The target is a BRCT domain-containing protein from Enterococcus.

Target sequence: MNFFVWLLNQSFLMFIRLVQNRGDFYVRKEREFVVFTGSLSSMTRKRAQALVTGVGWNVQHAVTKQTTLLVVGYRQTKLTDPLDQSRKKLTALALKCEGQKLQLISEKEFLLKIKESIDQLYQNVI

Starting nanobody, numbered sequentially along the chain: QVQLQESGGGLVQAGGSLRLSCAASGSTSGIRLMGWYRQAPGKEREFVAGIGTGGGTVYADSVKGRFTISRDNAKNTVYLQMNSLKPEDTAVYYCAVARGSDTGDGVDIGPDSVYWGQGTQVTVSS

This is the structural model for those sequences.
Amino acid sequence: MNFFVWLLNQSFLMFIRLVQNRGDFYVRKEREFVVFTGSLSSMTRKRAQALVTGVGWNVQHAVTKQTTLLVVGYRQTKLTDPLDQSRKKLTALALKCEGQKLQLISEKEFLLKIKESIDQLYQNVI
Amino acid sequence: QVQLQESGGGLVQAGGSLRLSCAASGSTSGIRLMGWYRQAPGKEREFVAGIGTGGGTVYADSVKGRFTISRDNAKNTVYLQMNSLKPEDTAVYYCAVARGSDTGDGVDIGPDSVYWGQGTQVTVSS
């Protein structure tokens, strides 16, 4: 496939996405790169990561320049540690201040994003 | 290695304004994030606002539109202008800086790379 045919295919795929979402021109980005920090109250880390993979997103184990979501769970911390800040959170905030499109989200917000992705799949069932 | 001096806290009526200042001294090279955290009694320390070396800013949702972070690079000083203050803004406000290095694909914020001020009390009366 030559370069011009490839470009036409990419433009066509983008147009198809926009047409499929014609009542809402906010194209929801289908690929997230997800990092977890802290504990989740509803499920294990492994099960949450399986949900990420299941909706077609990518699991990461460290915050990088590709990361789009940091899921911030709760922490159990020693009472004597006043600097109870996840390095993942600090890295994410620094990258976000440098312009990276990265969201820090709660467990509930994570589950809502998963539900929204599944709702889109449901709506696309022929 | 980095010393932080906060000033500008105090008592103010709801709807009022305060301006916090934080001057950094010592080994200030490599700072990636300067910002403000706050801690109300019985609560965890939470992020308020941050500013990157290039001037990009990030705000907690609870303060967007009311608080403005800025910096004076010549003085290594960060400011937090707090307007439309509410009783729920009552807290000890901590200046924080984080140093980091590029790792090619991300940023490494190591264990001794975060520095905290002693805190300044902000009290908003109804």
């Amino acid at each position: 496939m030559n370069f011009f045919v490839w470009l036409l295919n990419q433009s066509f795929l983008m147009f198809i996405r926009l047409v499929q979402n014609r009542g809402d021109f906010y194209v929801r980005k289908e690929r997230e790169f997800v990092v977890f920090t802290g504990s989740l109250s509803s499920m294990t880390r492994k099960r949450a990561q399986a949900l990420v993979t299941g909706v077609g997103w990518n699991v990461q184990h460290a915050v990088t320049k590709q990361t789009t979501l940091l899921v911030v769970g709760y922490r159990q911390t020693k009472l004597t540690d006043p600097l109870d800040q996840s390095r993942k959170k600090l890295t994410a905030l620094a990258l976000k201040c440098e312009g990276q499109k990265l969201q820090l989200i709660s467990e509930k917000e994570f589950l809502l994003k998963i539900k929204e992705s599944i709702d889109q799949l449901y709506q696309n069932v022929i | 290695q980095v010393q932080l001096q906060e000033s500008g806290g105090g008592l103010v009526q709801a709807g009022g304004s305060l301006r916090l200042s934080c001057a950094a001294s010592g080994s200030t090279s490599g700072i990636r994030l300067m910002g403000w955290y706050r801690q109300a009694p019985g609560k965890e320390r939470e992020f308020v606002a941050g500013i990157g070396t290039g001037g990009g800013t990030v705000y907690a949702d609870s303060v967007k539109g009311r608080f403005t972070i800025s910096r004076d690079n010549a003085k290594n000083t960060v400011y937090l202008q707090m307007n439309s203050l509410k009783p729920e803004d009552t807290a000890v406000y901590y200046c924080a800086v984080a140093r980091g290095s590029d790792t090619g694909d991300g940023v490494d914020i190591g264990p001794d790379s975060v520095y905290w001020g002693q805190g300044t009390q902000v009290t908003v009366s109804s």

All structures and outcomes here are computed predictions, untested by experiment.

## Candidate 1

Problem: Assume the binder's Asp108 to Tyr and Ile109 to Val, both in CDR3, are introduced. Is binding predicted to drop?

Solution: Yes, sharply. Originally, Asp108 has no steady partner and Ile109 rests against the target's Leu90. The candidate cannot be placed reliably, so its contacts offer no explanation. The starting design remains the template, the best design so far.

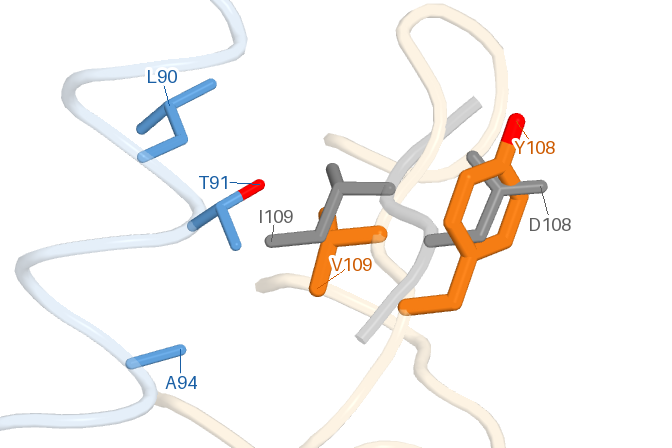
Asp108 to Tyr and Ile109 to Val, laid onto the earlier pose near target Leu90, Thr91 and Ala94, with old side chains gray, new ones orange and target residues blue. These views use one predicted model apiece and draw its polar contacts as dashes; the text counts only contacts that most of the models share.

## Candidate 2

Problem: Do Gly106 to Thr and Asp108 to Tyr, in CDR3, leave predicted binding intact?

Solution: Yes, and they improve it. Gly106 only grazes the target's Thr64 and Lys65, whereas threonine hydrogen-bonds to the backbone of target Val63. Position 108 still lacks a steady partner. The new bond may help anchor the loop, though neither mutation is tested alone. Both enter the template.

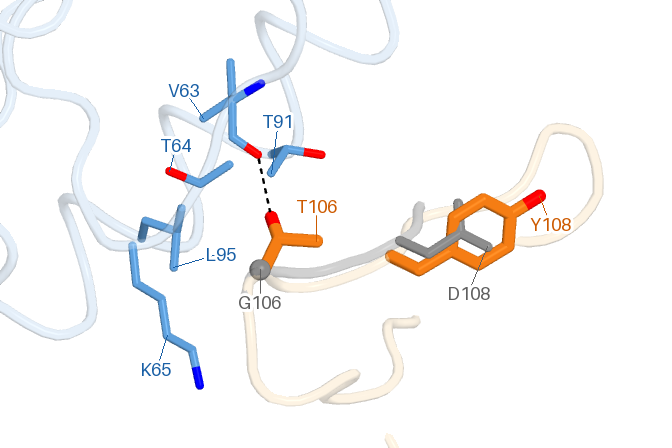
Gly106 to Thr and Asp108 to Tyr, with target Val63, Thr64 and Lys65.

## Candidate 3

Problem: With Arg32 to His in CDR1 and Ile109 to Tyr in CDR3, would the modelled grip loosen?

Solution: Yes, greatly, and no dependable pose emerges. Arg32 forms a salt bridge with the target's Glu98, which shorter, mostly neutral histidine is unlikely to preserve. Tyrosine may also be too bulky for Ile109's place against target Leu90. The template stands.

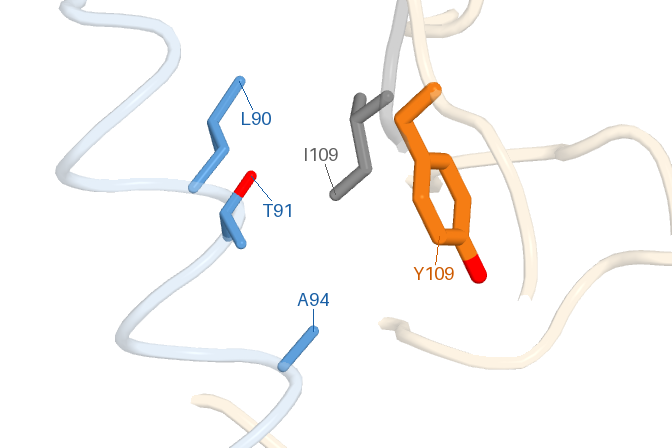
Ile109 to Tyr, laid onto the earlier pose near target Leu90, Thr91 and Ala94.

## Candidate 4

Problem: Tell me if Gly100 to Leu and Ile109 to Val, in CDR3, compromise predicted binding.

Solution: They don't; they strengthen it. Gly100 has no steady contact, but leucine reaches the target's Ala94, a natural nonpolar partner. Val109 trades target Leu90 for packing and backbone hydrogen bonds with Arg87 and Thr91. The binder's Val107 gains a backbone bond with target Val63 and contact with Lys65 and Thr91. Meanwhile, binder Thr106 loses its bond to Val63, and binder Leu33 leaves target Cys97.

The loop seems to settle into a new fit. Val109 and Tyr108 also appear together in candidate 1, so their effect evidently depends on the surrounding residues. Both new mutations are kept.

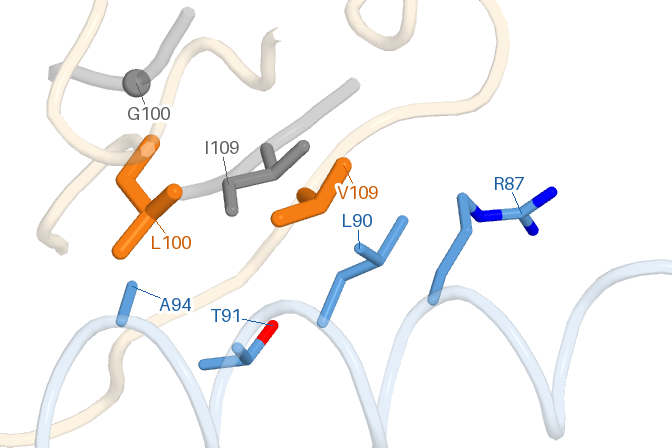
Gly100 to Leu and Ile109 to Val, with target Arg87, Leu90, Thr91 and Ala94.

## Candidate 5

Problem: Would Thr106 to Arg, in CDR3, be a predicted gain or loss for binding?

Solution: A gain. Thr106 now only brushes the target's Ala62, Val63 and Thr64, while arginine lies against Ala62. No salt bridge appears, so the benefit probably comes from the long side chain's reach. Arg106 joins the template.

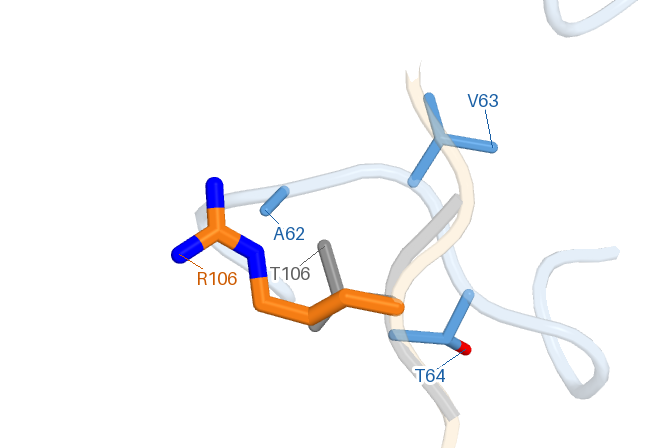
Thr106 to Arg, with target Ala62, Val63 and Thr64.

## Candidate 6

Problem: Is a candidate with Leu33 to Val in CDR1 and Gly56 to Arg in CDR2 predicted to outperform the template?

Solution: No, it falls far short, with no trustworthy pose. In the template, Leu33 sits against the target's Ala94 and Gly56 skims Cys97. Shortening the first or enlarging the second could disturb the fit along this helix. Neither is kept.

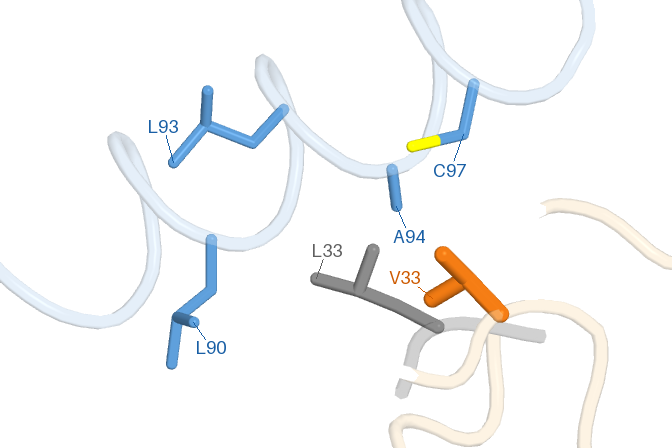
Leu33 to Val, with target Leu90, Leu93, Ala94 and Cys97.

## Candidate 7

Problem: Assume Thr53 to Ser and Gly56 to Arg, in CDR2, are introduced. Is binding predicted to drop?

Solution: Yes, steeply. Position 53 has no steady partner either way. Arg56 goes beyond glycine's light touch to meet the target's Cys97 and Gly99, and binder Leu33 regains Cys97. These added contacts do not explain the loss, though Arg56 is shared with candidate 6. The template is unchanged.

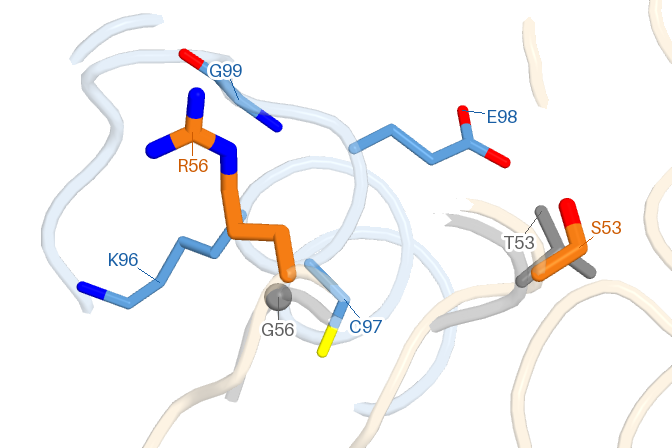
Thr53 to Ser and Gly56 to Arg, with target Lys96, Cys97, Glu98 and Gly99.

## Candidate 8

Problem: Do Arg32 to Tyr in CDR1 and Tyr108 to His in CDR3 leave predicted binding intact?

Solution: No, they impair it severely, leaving the pose uncertain. Tyr108 has only marginal contact with the target's Thr91, while Arg32 pairs with Glu98. As in candidate 3, losing that positive charge is a plausible cause, but a second mutation clouds the inference. Both are discarded.

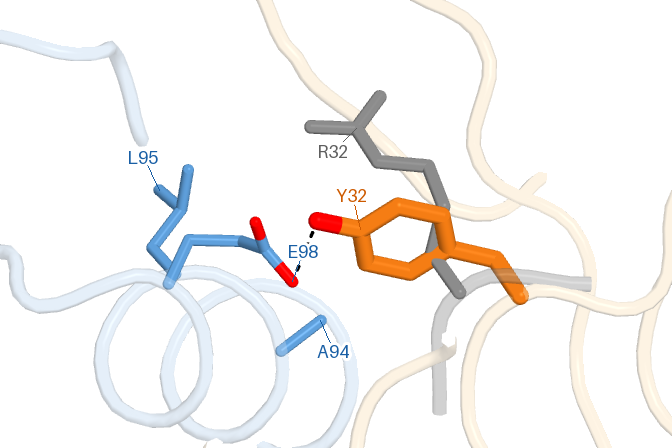
Arg32 to Tyr, with target Ala94, Leu95 and Glu98.

## Candidate 9

Problem: With Gly104 to Asp and Val107 to Leu, in CDR3, would the modelled grip loosen?

Solution: Yes, drastically, and no reliable placement is found. Gly104's backbone hydrogen-bonds to the target's Lys65. Val107 bonds backbone to backbone with target Val63 and nestles among Lys65, Thr91 and Leu95. Aspartate may restrict a turn that glycine allows, or leucine may overfill the space. The template stays.

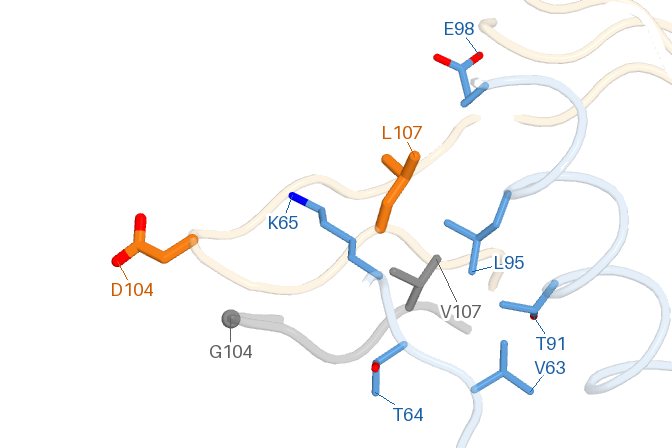
Gly104 to Asp and Val107 to Leu, with target Val63, Lys65, Thr91 and Leu95.

## Candidate 10

Problem: Tell me if Leu100 to Val and Asp105 to Ser, in CDR3, compromise predicted binding.

Solution: Yes, heavily. Shorter Val100 scarcely reaches the target's Ala94. Asp105's backbone bond with target Lys65 gives way to serine's faint contact with Thr64. Serine has the same backbone atoms, so the loop presumably shifts. Binder Val109 picks up target Leu90, apparently too little compensation. Neither mutation is kept.

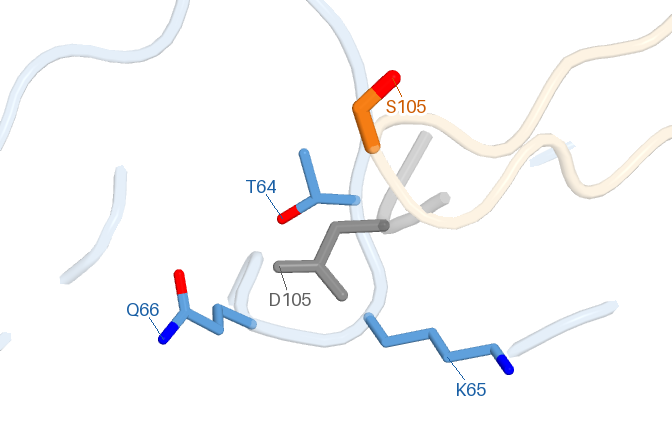
Asp105 to Ser, with target Thr64, Lys65 and Gln66.

## Candidate 11

Problem: Would Gly56 to Asn and Val58 to Pro, in CDR2, be a predicted gain or loss?

Solution: A large loss, without a credible pose. Val58 lies against the target's Lys96 and Cys97, and proline could distort the strand that carries it. Asparagine also adds bulk where Gly56 passes close to Cys97. Either could be responsible, and the template holds.

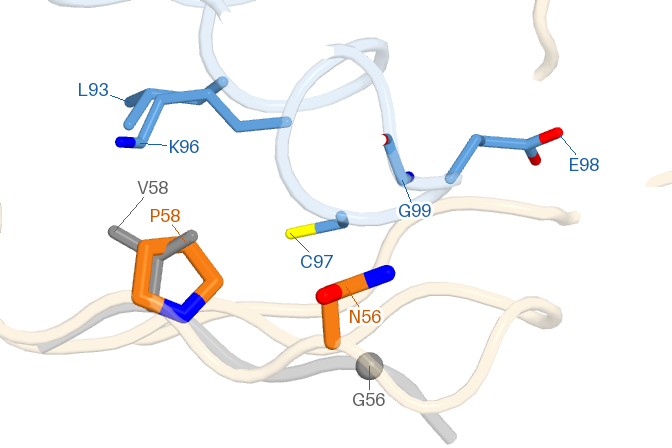
Gly56 to Asn and Val58 to Pro, with target Lys96, Cys97 and Gly99.

## Candidate 12

Problem: Is Leu33 to Val alone, in CDR1, predicted to outperform the template?

Solution: No, it underperforms badly. Valine still meets the target's Ala94, but binder Arg106 loses target Ala62, and binder Val107 loses Thr91 and its backbone bond with Val63. Framework Glu44 gains contact with target Arg75. Leucine's length may therefore help seat the whole binder, and this mutation could by itself account for candidate 6. Leu33 stays.

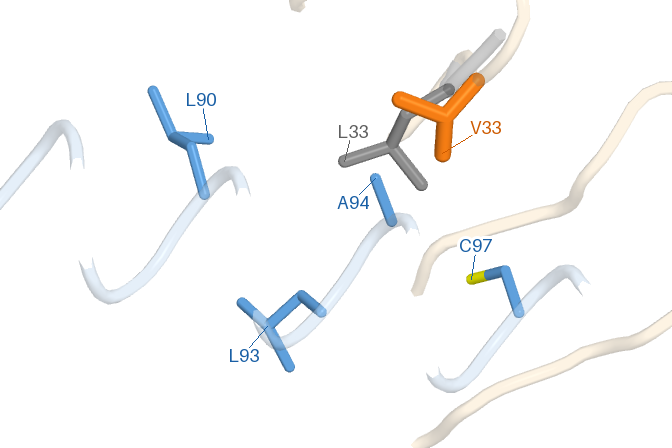
Leu33 to Val, with target Leu90, Leu93, Ala94 and Cys97.

## Candidate 13

Problem: Assume Tyr108 to Asp and Val109 to Ile restore these starting CDR3 residues. Is binding predicted to drop?

Solution: Yes. Position 108 loses its light touch on the target's Thr91. Ile109 contacts target Leu90 and Thr91 but lacks valine's backbone bonds and its contact with Arg87. Binder Val107 also loses its bond to target Val63. Binder Leu33 and Asp102 gain packing with target Cys97 and Lys65, respectively, but the lost hydrogen bonds seem to matter more. The template is retained.

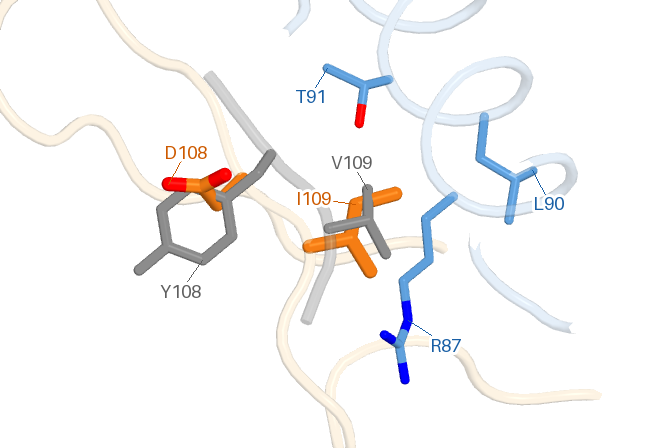
Tyr108 to Asp and Val109 to Ile, with target Arg87, Leu90 and Thr91.

## Candidate 14

Problem: Do Gly52 to Leu in CDR2 and Tyr108 to Phe in CDR3 leave predicted binding intact?

Solution: No, it suffers greatly, and the pose is unresolved. Gly52 just reaches the target's Cys97, so leucine may crowd the helix. Phenylalanine merely removes a hydroxyl from a residue at the edge of target Thr91, making it the less likely cause, though this is untested. Both are dropped.

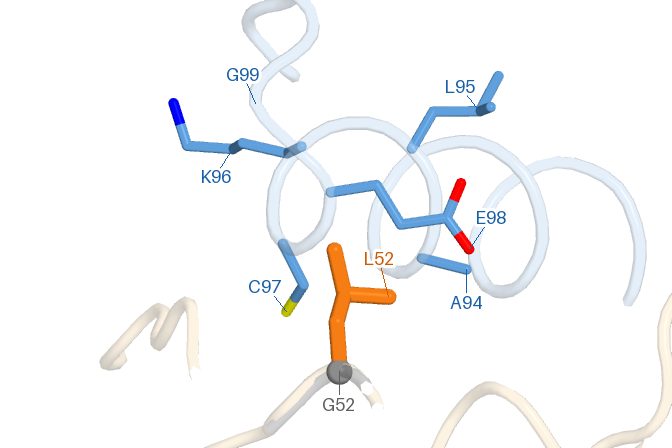
Gly52 to Leu, laid onto the earlier pose near target Lys96, Cys97 and Glu98.

## Candidate 15

Problem: With Val109 to Gln and Pro111 to Glu, in CDR3, would the modelled grip loosen?

Solution: Yes. Gln109 keeps contact with the target's Thr91 but swaps valine's bonds to Arg87 and Thr91 for packing and a hydrogen bond with Val63. Glu111 meets target Arg87 more fully than proline, without a salt bridge. Binder Leu33, Asp102 and Trp116 gain packing with target Cys97, Lys65 and Leu83, respectively. However, binder Arg106 leaves Ala62 and Val107 loses its Val63 bond, suggesting that the loop is displaced. The template remains.

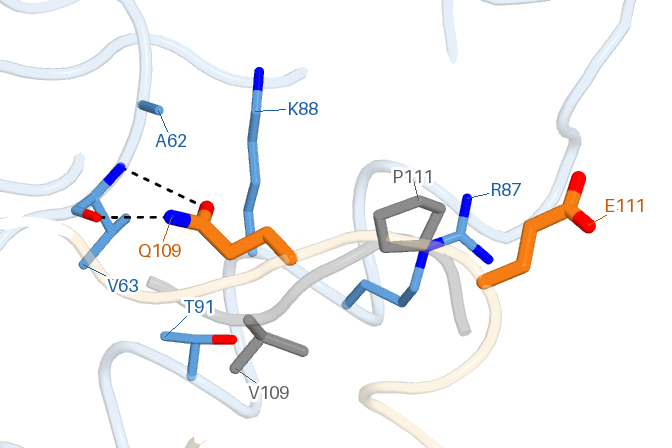
Val109 to Gln and Pro111 to Glu, with the old binder laid onto the new pose near target Val63, Arg87 and Thr91.

## Candidate 16

Problem: Tell me if Asp102 to Ile, in CDR3, compromises predicted binding.

Solution: Yes, severely. Aspartate forms a salt bridge with the target's Lys65. Isoleucine still touches that lysine but cannot balance its charge. With no other mutation present, this points to the charge pair as important. Asp102 stays.

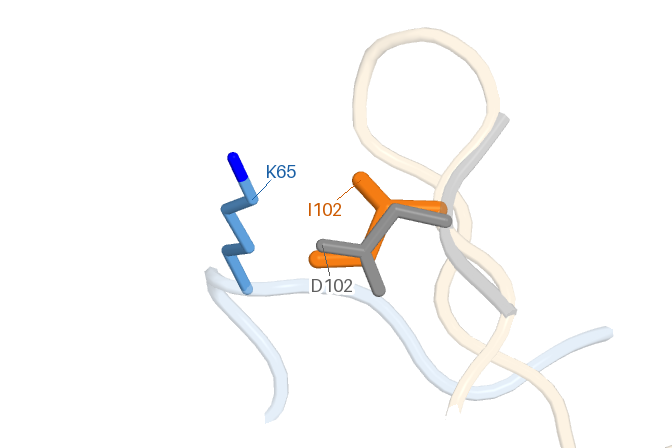
Asp102 to Ile, with target Lys65.

## Candidate 17

Problem: Would Gly54 to Arg, in CDR2, be a predicted gain or loss?

Solution: Neither; it fares about the same. Gly54 has no steady partner, while arginine hydrogen-bonds to the backbone of the target's Glu98. That bond may only offset the cost of immobilizing a flexible side chain. The template is kept.

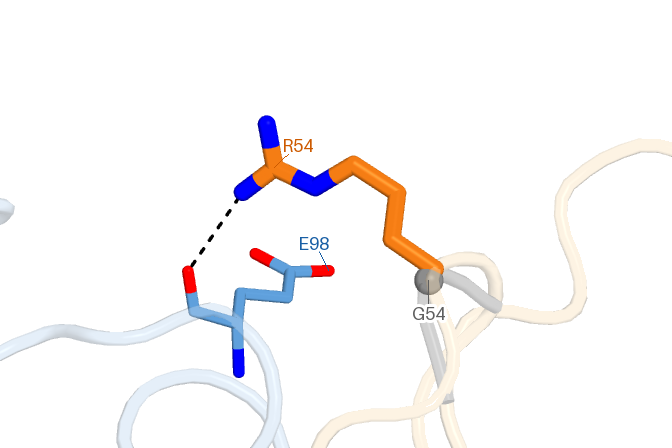
Gly54 to Arg, with target Glu98.

## What the target wants

Candidate 5 is the best design overall, carrying Gly100 to Leu, Gly106 to Arg, Asp108 to Tyr and Ile109 to Val. It is predicted to bind far better than the start, with moderate confidence in its interface.

Final sequence: QVQLQESGGGLVQAGGSLRLSCAASGSTSGIRLMGWYRQAPGKEREFVAGIGTGGGTVYADSVKGRFTISRDNAKNTVYLQMNSLKPEDTAVYYCAVARLSDTGDRVYVGPDSVYWGQGTQVTVSS

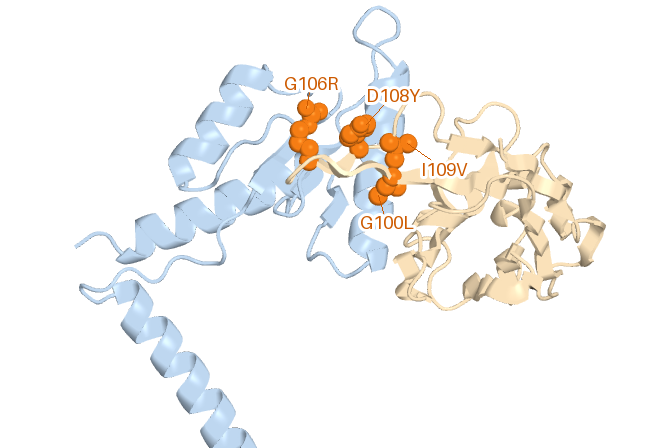
The final complex, with the target pale blue, the binder pale orange and side chains that differ from the start as orange spheres.

The predictions favor a binder that covers the target's Arg87–Glu98 helix and holds its Ala62–Gln66 loop. Along the helix, they favor nonpolar side chains: binder Leu33 and Leu100 on Ala94, Val58 on Lys96 and Cys97, Phe47 on Leu93, and Tyr37 and Val114 on Leu90. Compact Val107 bridges helix and loop, while Val109 sits against target Arg87 and Thr91.

At the loop, they favor backbone hydrogen bonds from binder Gly104, Asp105 and Val107, with long Arg106 reaching target Ala62. Opposite charges suit both ends of the site: binder Asp102 for target Lys65 and, less directly tested, binder Arg32 for target Glu98.

They disfavor shortening Leu33 or removing Asp102's charge. On the evidence of paired mutations only, they also caution against replacing Arg32, adding bulk at Gly52 or Gly56, and disturbing CDR3's backbone bonds. Extra contacts alone do not ensure better predicted binding.